# Mutating a minibinder against a molybdopterin synthase sulfur carrier subunit

The target was the molybdopterin synthase sulfur carrier subunit from Planctomycetota.

Target sequence: MSDVRNIVRVQLFAAARDIAGREVVELEIVRPTEIATLRKQLLEMVPGLQPLANALLWAVNNEYVRDDRVVGPSDAVACFPPVSGG

Starting binder sequence: SSEEAEEKVLAALKKIRKEAKKKGLSGKELILELLKLKNKIESNEEFKDIVLILNVTVKYYFEKGYGDVEEVIEDIEESIIKEALRQLEKRQ

A model of the two together, with the target as the first chain:
């Protein structure tokens, strides 16, 4: 209906922050969006995260979430990889 | 201060690691100790990022199947260390 921009702010920690060179990445959405889609958008904006893509852990409002969690602009979103990979 | 808060949590994690080795804690028992730490500090805004790291990492290892005690603590300590380094960089 209205053409209002919606921004999801993704807080980056640990290696994700270091690789991106910034603490926050702002991703534009047009509707409530799954974490899986935000992951793709993040990787397009910060290609250096590609090697860590499937290892990234995601939080919404301080809760660990999986790829099917839907978020909007009012949600606090964060991600970072675990250090140990095996 | 935030750096003082991070130092306190790192000391607590080192204590938990030492106790886990001494008593031979299982991954489940370790997770319970880490949740006690999270609950103890979660009301203090200085610890908000640390609380997030603790909660997410603990939940990841719970869902993955409990990891080795050293692996879990090392992940959390390293992430907290990187946060502390970020804070030092911002002061320059």
């Amino acid at each position: 209906m209205s053409d209002v921009r919606n921004i999801v702010r993704v807080q980056l920690f640990a290696a994700a922050r270091d690789i991106a060179g910034r603490e926050v990445v702002e991703l534009e959405i047009v509707r409530p969006t799954e974490i899986a889609t935000l992951r793709k958008q993040l990787l397009e904006m910060v290609p250096g995260l590609q090697p860590l893509a499937n290892a990234l852990l995601w939080a919404v409002n301080n809760e660990y979430v999986r790829d099917d969690r839907v978020v909007g602009p009012s949600d606090a979103v964060a991600c970072f990889p675990p250090v140990s990979g095996g | 201060s935030s750096e003082e808060a991070e130092e306190k949590v790192l000391a607590a994690l080192k204590k938990i690691r030492k106790e886990a080795k001494k008593k031979g804690l299982s991954g489940k028992e370790l997770i319970l100790e880490l949740l006690k730490l999270k609950n103890k500090i979660e009301s203090n805004e200085e610890f908000k990022d640390i609380v997030l790291i603790l909660n997410v990492t603990v939940k990841y290892y719970f869902e993955k199947g409990y990891g080795d005690v050293e692996e879990v603590i090392e992940d959390i300590e390293e992430s907290i260390i990187k946060e502390a380094l970020r804070q030092l960089e911002k002061r320059q």

All structures and binding outcomes here were computed, and none was measured.

The site combined a hydrophobic patch on the target (F13, L57, A59, Y64, F80), its C-terminal tail (P81 onward) and flanking charges (R17, D18, E23, R66). Binder helix 3 covered the patch and reached target R66, while helix 4 met the tail and the other charges.

Each variant was compared with its parent, the best design up to that point. Residues below belong to the binder unless marked as the target's.

## K59M+E63S+E83Q

The K59M+E63S+E83Q substitutions sharply reduced predicted affinity. In the parent, K59 and E63 lay against target Y64, and E63 and E83 formed salt bridges with target R66 and R17, respectively. Removing both acids may explain why the variant could not be placed reliably.

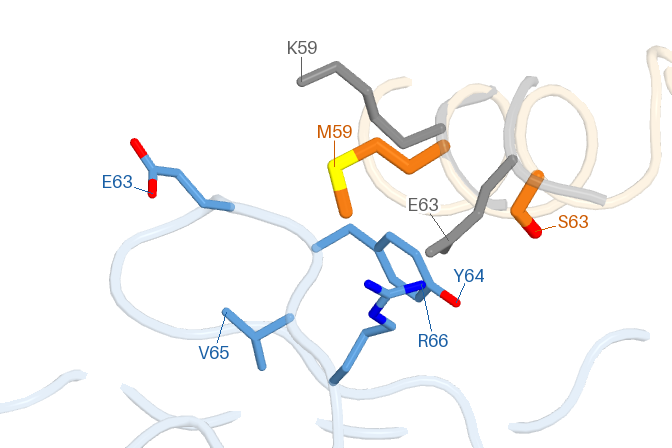
K59M and E63S overlaid on the parent's pose near target Y64 and R66, with old side chains gray, new ones orange and target residues blue. The close-ups each come from a single predicted structure, whose polar contacts are dashed; the description keeps to bonds found in a majority of the models.

## E78I+E83Y

For the E78I+E83Y variant, predicted affinity fell steeply. E78 had rested on target V83, a plausible partner for isoleucine, but tyrosine could not reproduce the charge pairing of E83 with target R17. No dependable pose emerged to separate their effects.

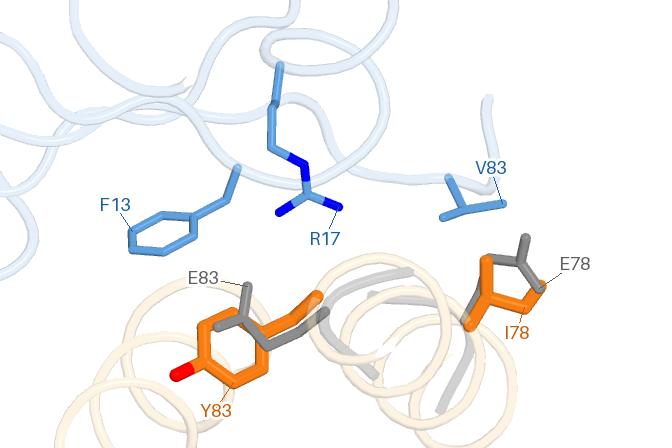
E83Y and E78I overlaid on the parent's pose near target F13, R17 and V83.

## D49I+D75N+S79R

With D49I+D75N+S79R, modelled binding deteriorated badly. D49 had touched target F13, D75 had hydrogen-bonded to target V83 and S84, and S79 had grazed target A14 and V83. A long, charged arginine may have fitted poorly there, although the variant's placement was uncertain.

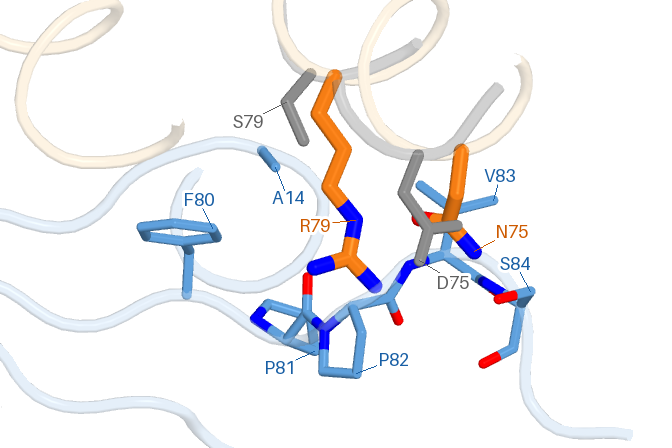
D75N and S79R overlaid on the parent's pose near target A14 and F80 through S84.

## S79W+E83M

S79W+E83M seemed to hurt predicted binding severely. It replaced a small serine with the bulkiest side chain and again removed the salt bridge to target R17. Either change could explain the lack of a credible pose.

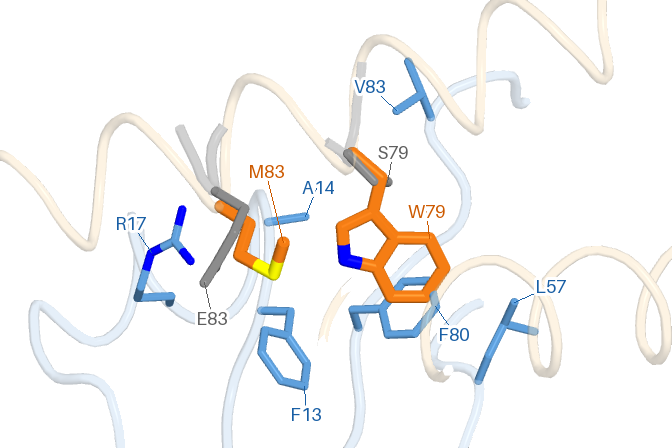
S79W and E83M overlaid on the parent's pose near target F13, R17 and F80.

## E71Q+R86F

The E71Q+R86F substitutions enhanced predicted affinity and were carried forward. R86 had placed a positive charge beside target R17, whereas F86 lay against target R17 and E23, plausibly relieving repulsion while keeping contact. Q71 and D75 lost their hydrogen bonds to target S84, but D75 reached target P82, and S79 met target F80 and bonded to the backbone of target P81.

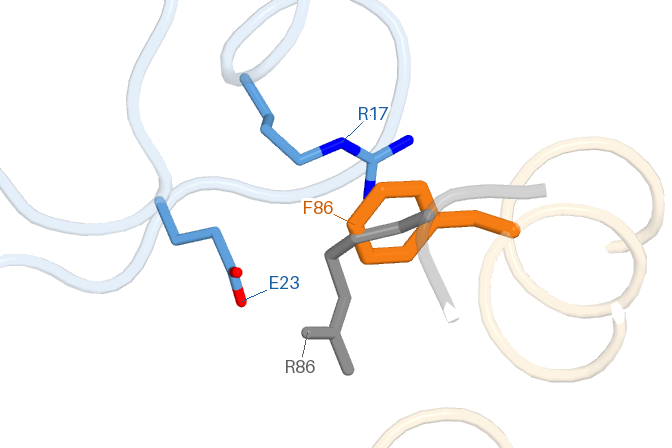
R86F beside target R17 and E23.

## E63K+E78D+E83I

For E63K+E78D+E83I, predicted affinity dropped far below the parent's. E78 had made only glancing contacts, but E83 had touched target F13, bonded to the backbone of target A14 and paired with target R17. Isoleucine could make neither polar interaction, and K63 reversed the charge facing target R66. No reliable complex resulted.

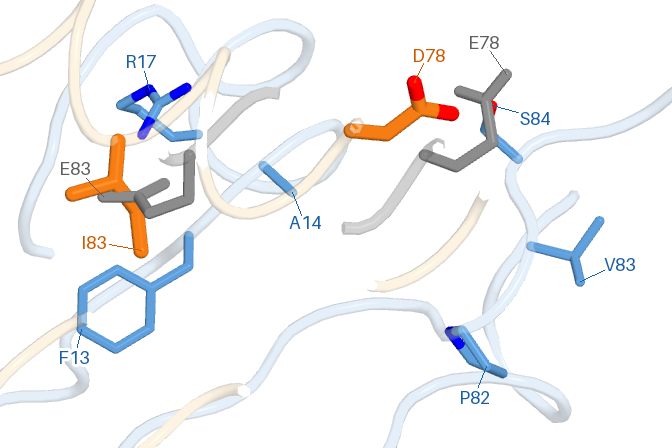
E83I and E78D overlaid on the parent's pose near target F13, A14, R17 and V83.

## N55R+D75S+S79L

With N55R+D75S+S79L, modelled binding improved, giving a new parent. R55 preserved a hydrogen bond to the backbone of target N62, while S75 only brushed the tail. L79 traded the serine's contacts for packing against target P82 and V83. Covering these nonpolar residues may have outweighed the hydrogen bonds lost at positions 79 and 83, though leucine was not tested alone.

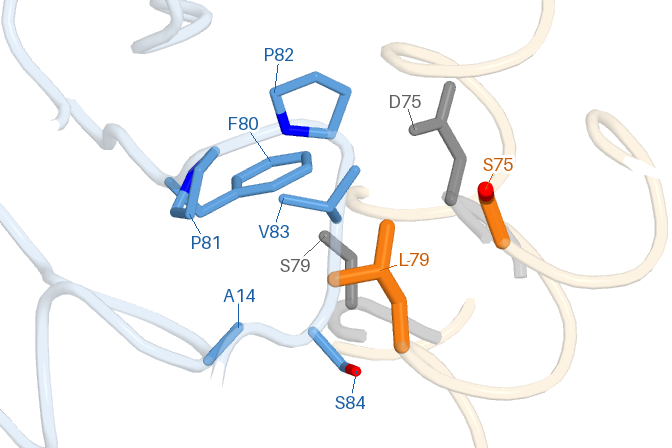
S79L and D75S beside target A14 and F80 through S84.

## E78D+F86N

E78D+F86N seemed neutral for predicted binding and was not kept. The shorter D78 lost a hydrogen bond to target S84, and N86 touched target R17 but no longer target E23. This suggested that avoiding a positive charge at position 86 might matter more than having a ring.

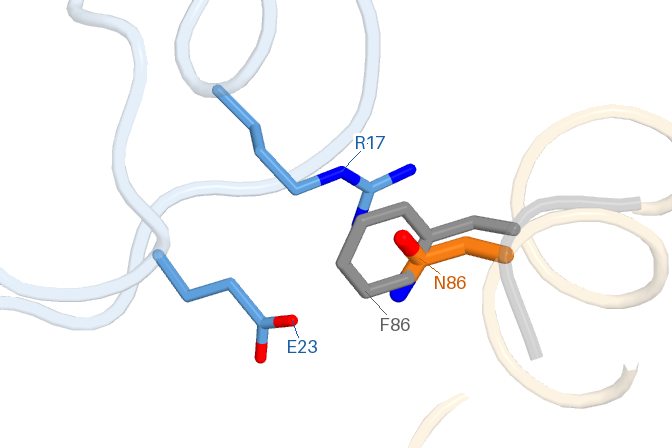
F86N beside target R17 and E23.

## D49A+R55N+L79S+F86R

The D49A+R55N+L79S+F86R substitutions greatly reduced predicted affinity. They trimmed the side chain on target F13 and reversed three accepted mutations, removing leucine from target P82 and V83 and returning a positive charge to the position facing target R17. The new contacts could not be modelled with confidence.

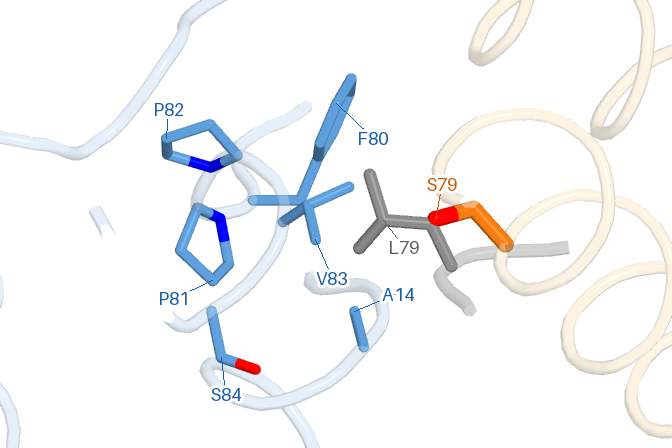
L79S beside target A14 and F80 through S84.

## R55T+V56M+K82N

For R55T+V56M+K82N, predicted affinity fell sharply, and the pose became uncertain. V56 had nestled among target L57, Y64 and F80, where methionine may have been too long. The variant also replaced R55, which had bonded to target N62, and removed the charge that paired K82 with target D18.

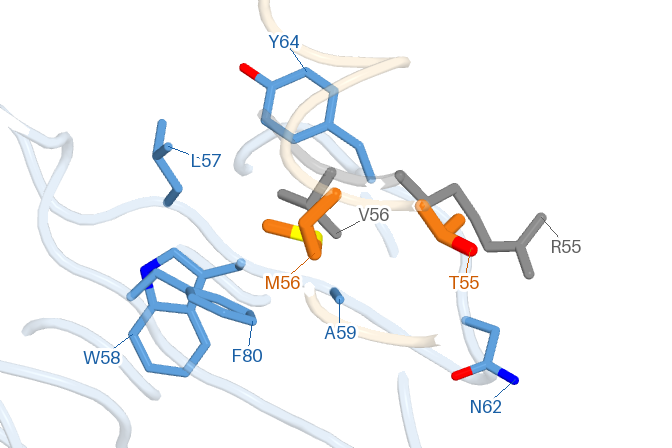
V56M and R55T near target L57, N62, Y64 and F80.

## D49E+S75D+K82R+F86M

With D49E+S75D+K82R+F86M, modelled binding deteriorated greatly. Yet E49 and M86 kept their partners, D75 hydrogen-bonded to target S84, and R82 held target D18 while adding contacts with target A15 and R17. L79 did lose target V83, and E83 lost target F13, but the contacts did not readily explain so large a drop.

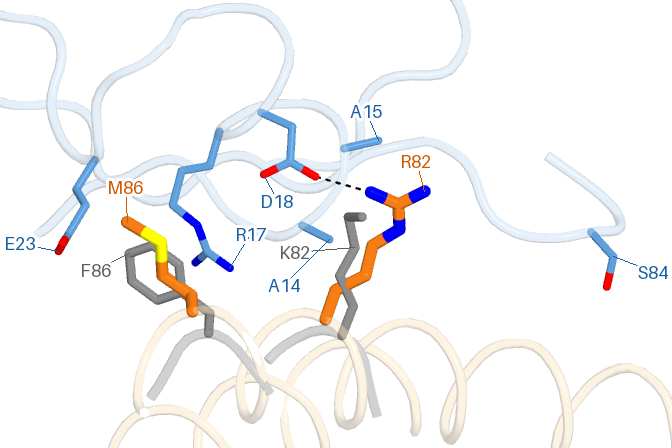
K82R and F86M near target A14, A15, R17, D18 and E23.

## D49G+Y60Q

D49G+Y60Q appeared to do serious harm to predicted binding, leaving no trustworthy pose. The Y60 ring had spanned target L57, Y64 and P82, a surface that glutamine would probably cover poorly. Glycine removed the side chain touching target F13 and may also have loosened helix 3.

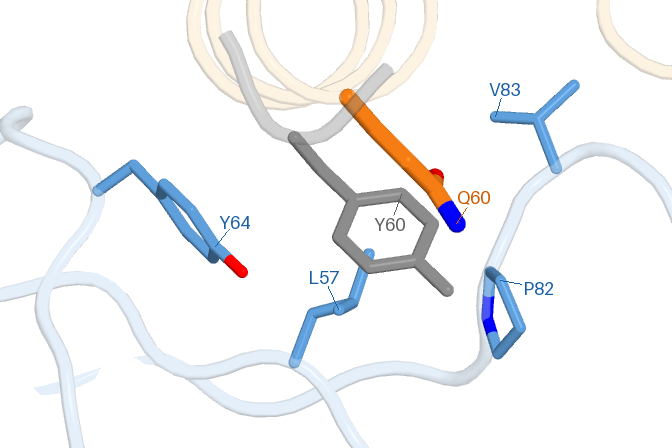
Y60Q beside target L57, Y64, P82 and V83.

## D49E+L79H+E83L

The D49E+L79H+E83L substitutions lowered predicted affinity drastically, and the binder's placement was unclear. E49 lengthened the acid beside target F13, H79 brought polarity where leucine had covered target P82 and V83, and L83 could not pair with target R17. Every replacement of E83 had fared badly, though always alongside other mutations.

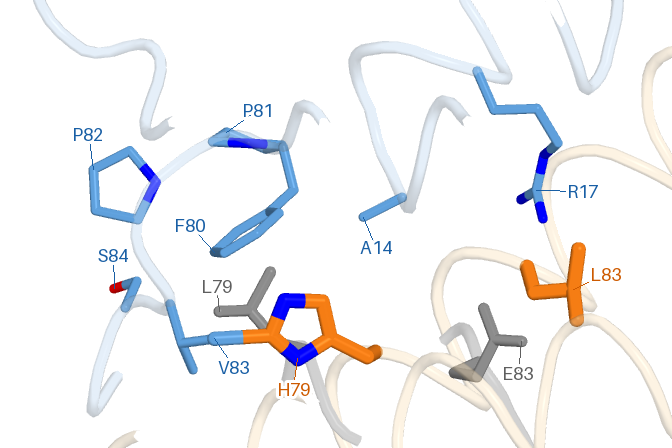
L79H and E83L near target R17, P82 and V83.

## D49N+V58I+K59Q+Q71D

For D49N+V58I+K59Q+Q71D, predicted affinity rose, and the variant became the parent. Q59 stayed against target Y64 and added a hydrogen bond to its backbone, a role well suited to an amide and a possible source of the gain. N49 still touched target F13, positions 58 and 71 made no lasting contact, and Y60 lost target P82.

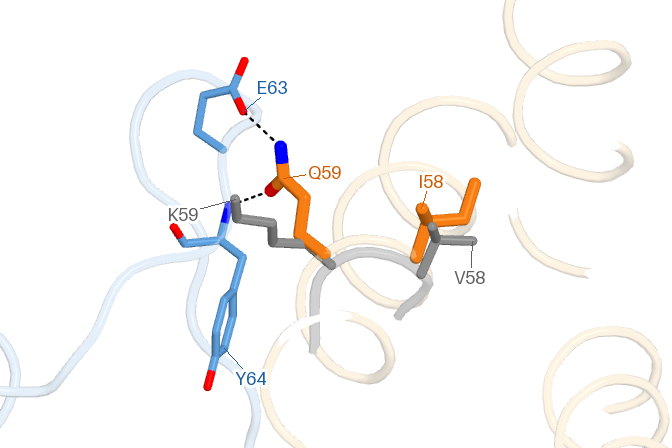
K59Q and V58I with target E63 and Y64.

## E63Q

With E63Q, modelled binding persisted essentially unchanged, and the parent was retained. Glutamine kept the contact with target Y64 but gave up the salt bridge to target R66, while nearby packing shifted. That bridge therefore looked dispensable in this parent.

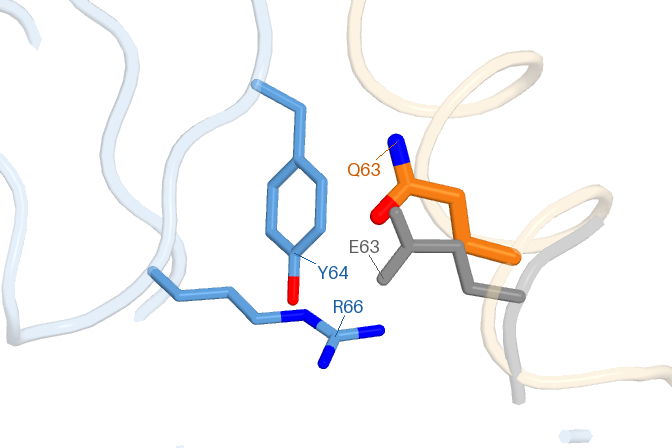
E63Q beside target Y64 and R66.

## F47L

F47L seemed to help predicted binding and was carried forward. Neither side chain at this loop position made steady contact with the target, so the effect was probably indirect, perhaps through the seating of helix 3. L52 gained target F80, and Y60 and Y61 gained target V83. Meanwhile V56, T57 and E63 lost packing against target L57, F80 and Y64, respectively.

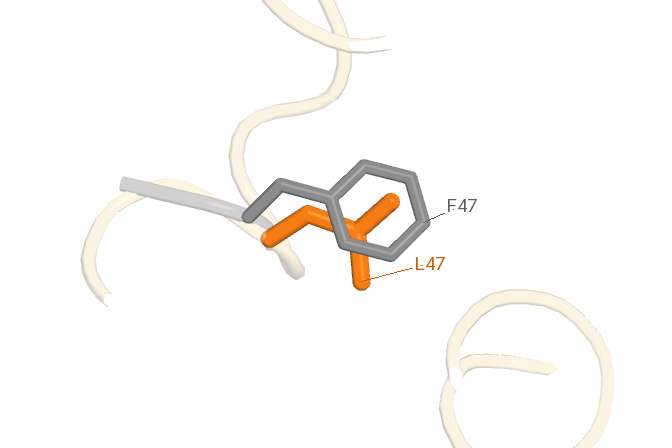
F47L, with no target residue near enough to be drawn.

## L52Y+E63Y+D71S+V72N

The L52Y+E63Y+D71S+V72N substitutions strongly reduced predicted affinity. Y52 reached target A59 and A78 but left target F80, and Y63 replaced a salt bridge with packing against target Y64 and R66. Positions 61, 71 and 72 lost their hold on target S84 and G85, so a looser grip on the tail may have contributed.

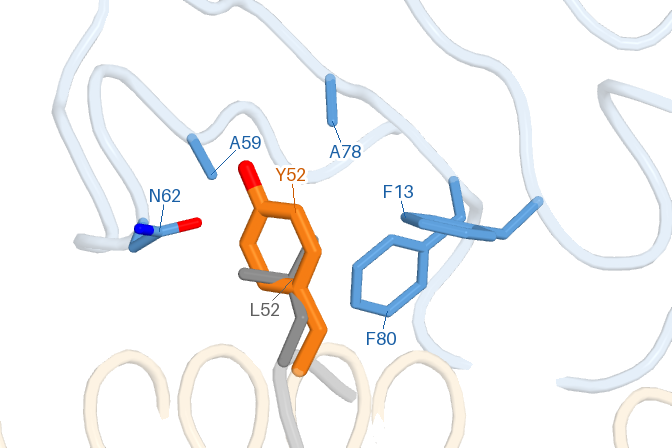
L52Y among target F13, A59, N62, A78 and F80.

## L52F+S75I+F86T+K90T

For L52F+S75I+F86T+K90T, predicted affinity plunged, with no convincing pose. L52 had fitted among target F13, N62 and F80, where a ring may have been too bulky. The other mutations removed the serine that bonded to target S84, the ring on target R17 and E23, and the lysine paired with target E23.

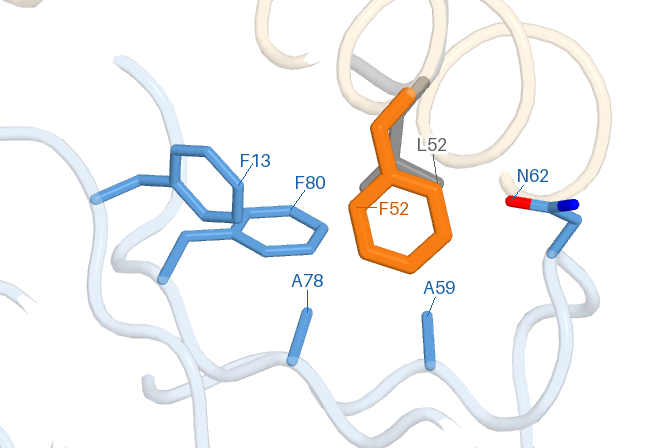
L52F among target F13, A59, N62, A78 and F80.

## K64R+E74N

With K64R+E74N, modelled binding stayed about level, and the parent was kept. K64 had sat near the like-charged target R66, while R64 made no steady contact. Position 74 did not engage the target before or after, consistent with a peripheral role.

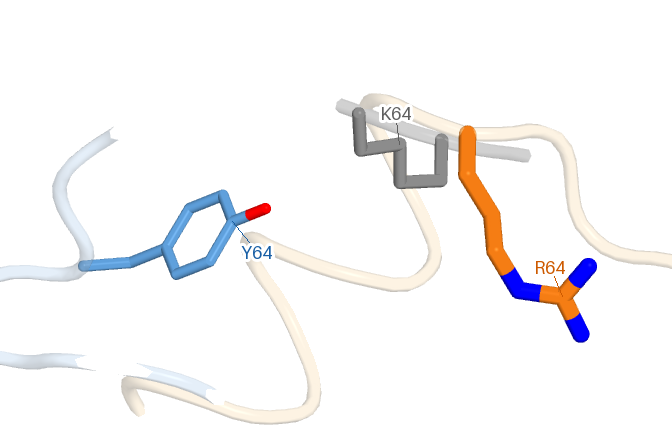
K64R with target Y64.

## The resulting design and what the target wants

The best design was the parent established by F47L, and it was predicted to bind far better than the start, with a confidently modelled interface. It carried F47L+D49N+N55R+V58I+K59Q+E71D+D75S+S79L+R86F.

Final sequence: SSEEAEEKVLAALKKIRKEAKKKGLSGKELILELLKLKNKIESNEELKNIVLILRVTIQYYFEKGYGDVEDVIESIEELIIKEALFQLEKRQ

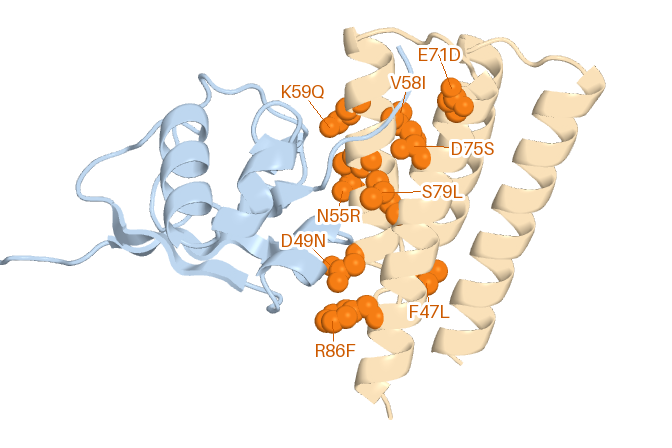
The final complex, with the target pale blue, the binder pale orange and side chains that differ from the start as orange spheres.

On helix 3, the predictions favored aliphatic L52, I53 and V56 over the patch around target F80, an amide at 59 for the backbone of target Y64, and tyrosines at 60 and 61 reaching the tail. Leucine was preferred to phenylalanine at loop position 47.

On helix 4, they favored a small serine at 75 and a nonpolar leucine at 79 along the tail. K82, E83 and K90 complemented target D18, R17 and E23, with an uncharged residue at 86 beside target R17. By contrast, the charge at 63 on helix 3 appeared optional.

The predictions disfavored variants that removed E83, enlarged L52 or V56, lost the Y60 ring, put arginine or an aromatic residue at 79, or restored R86. Because those changes came in combinations, each individual preference remained an inference.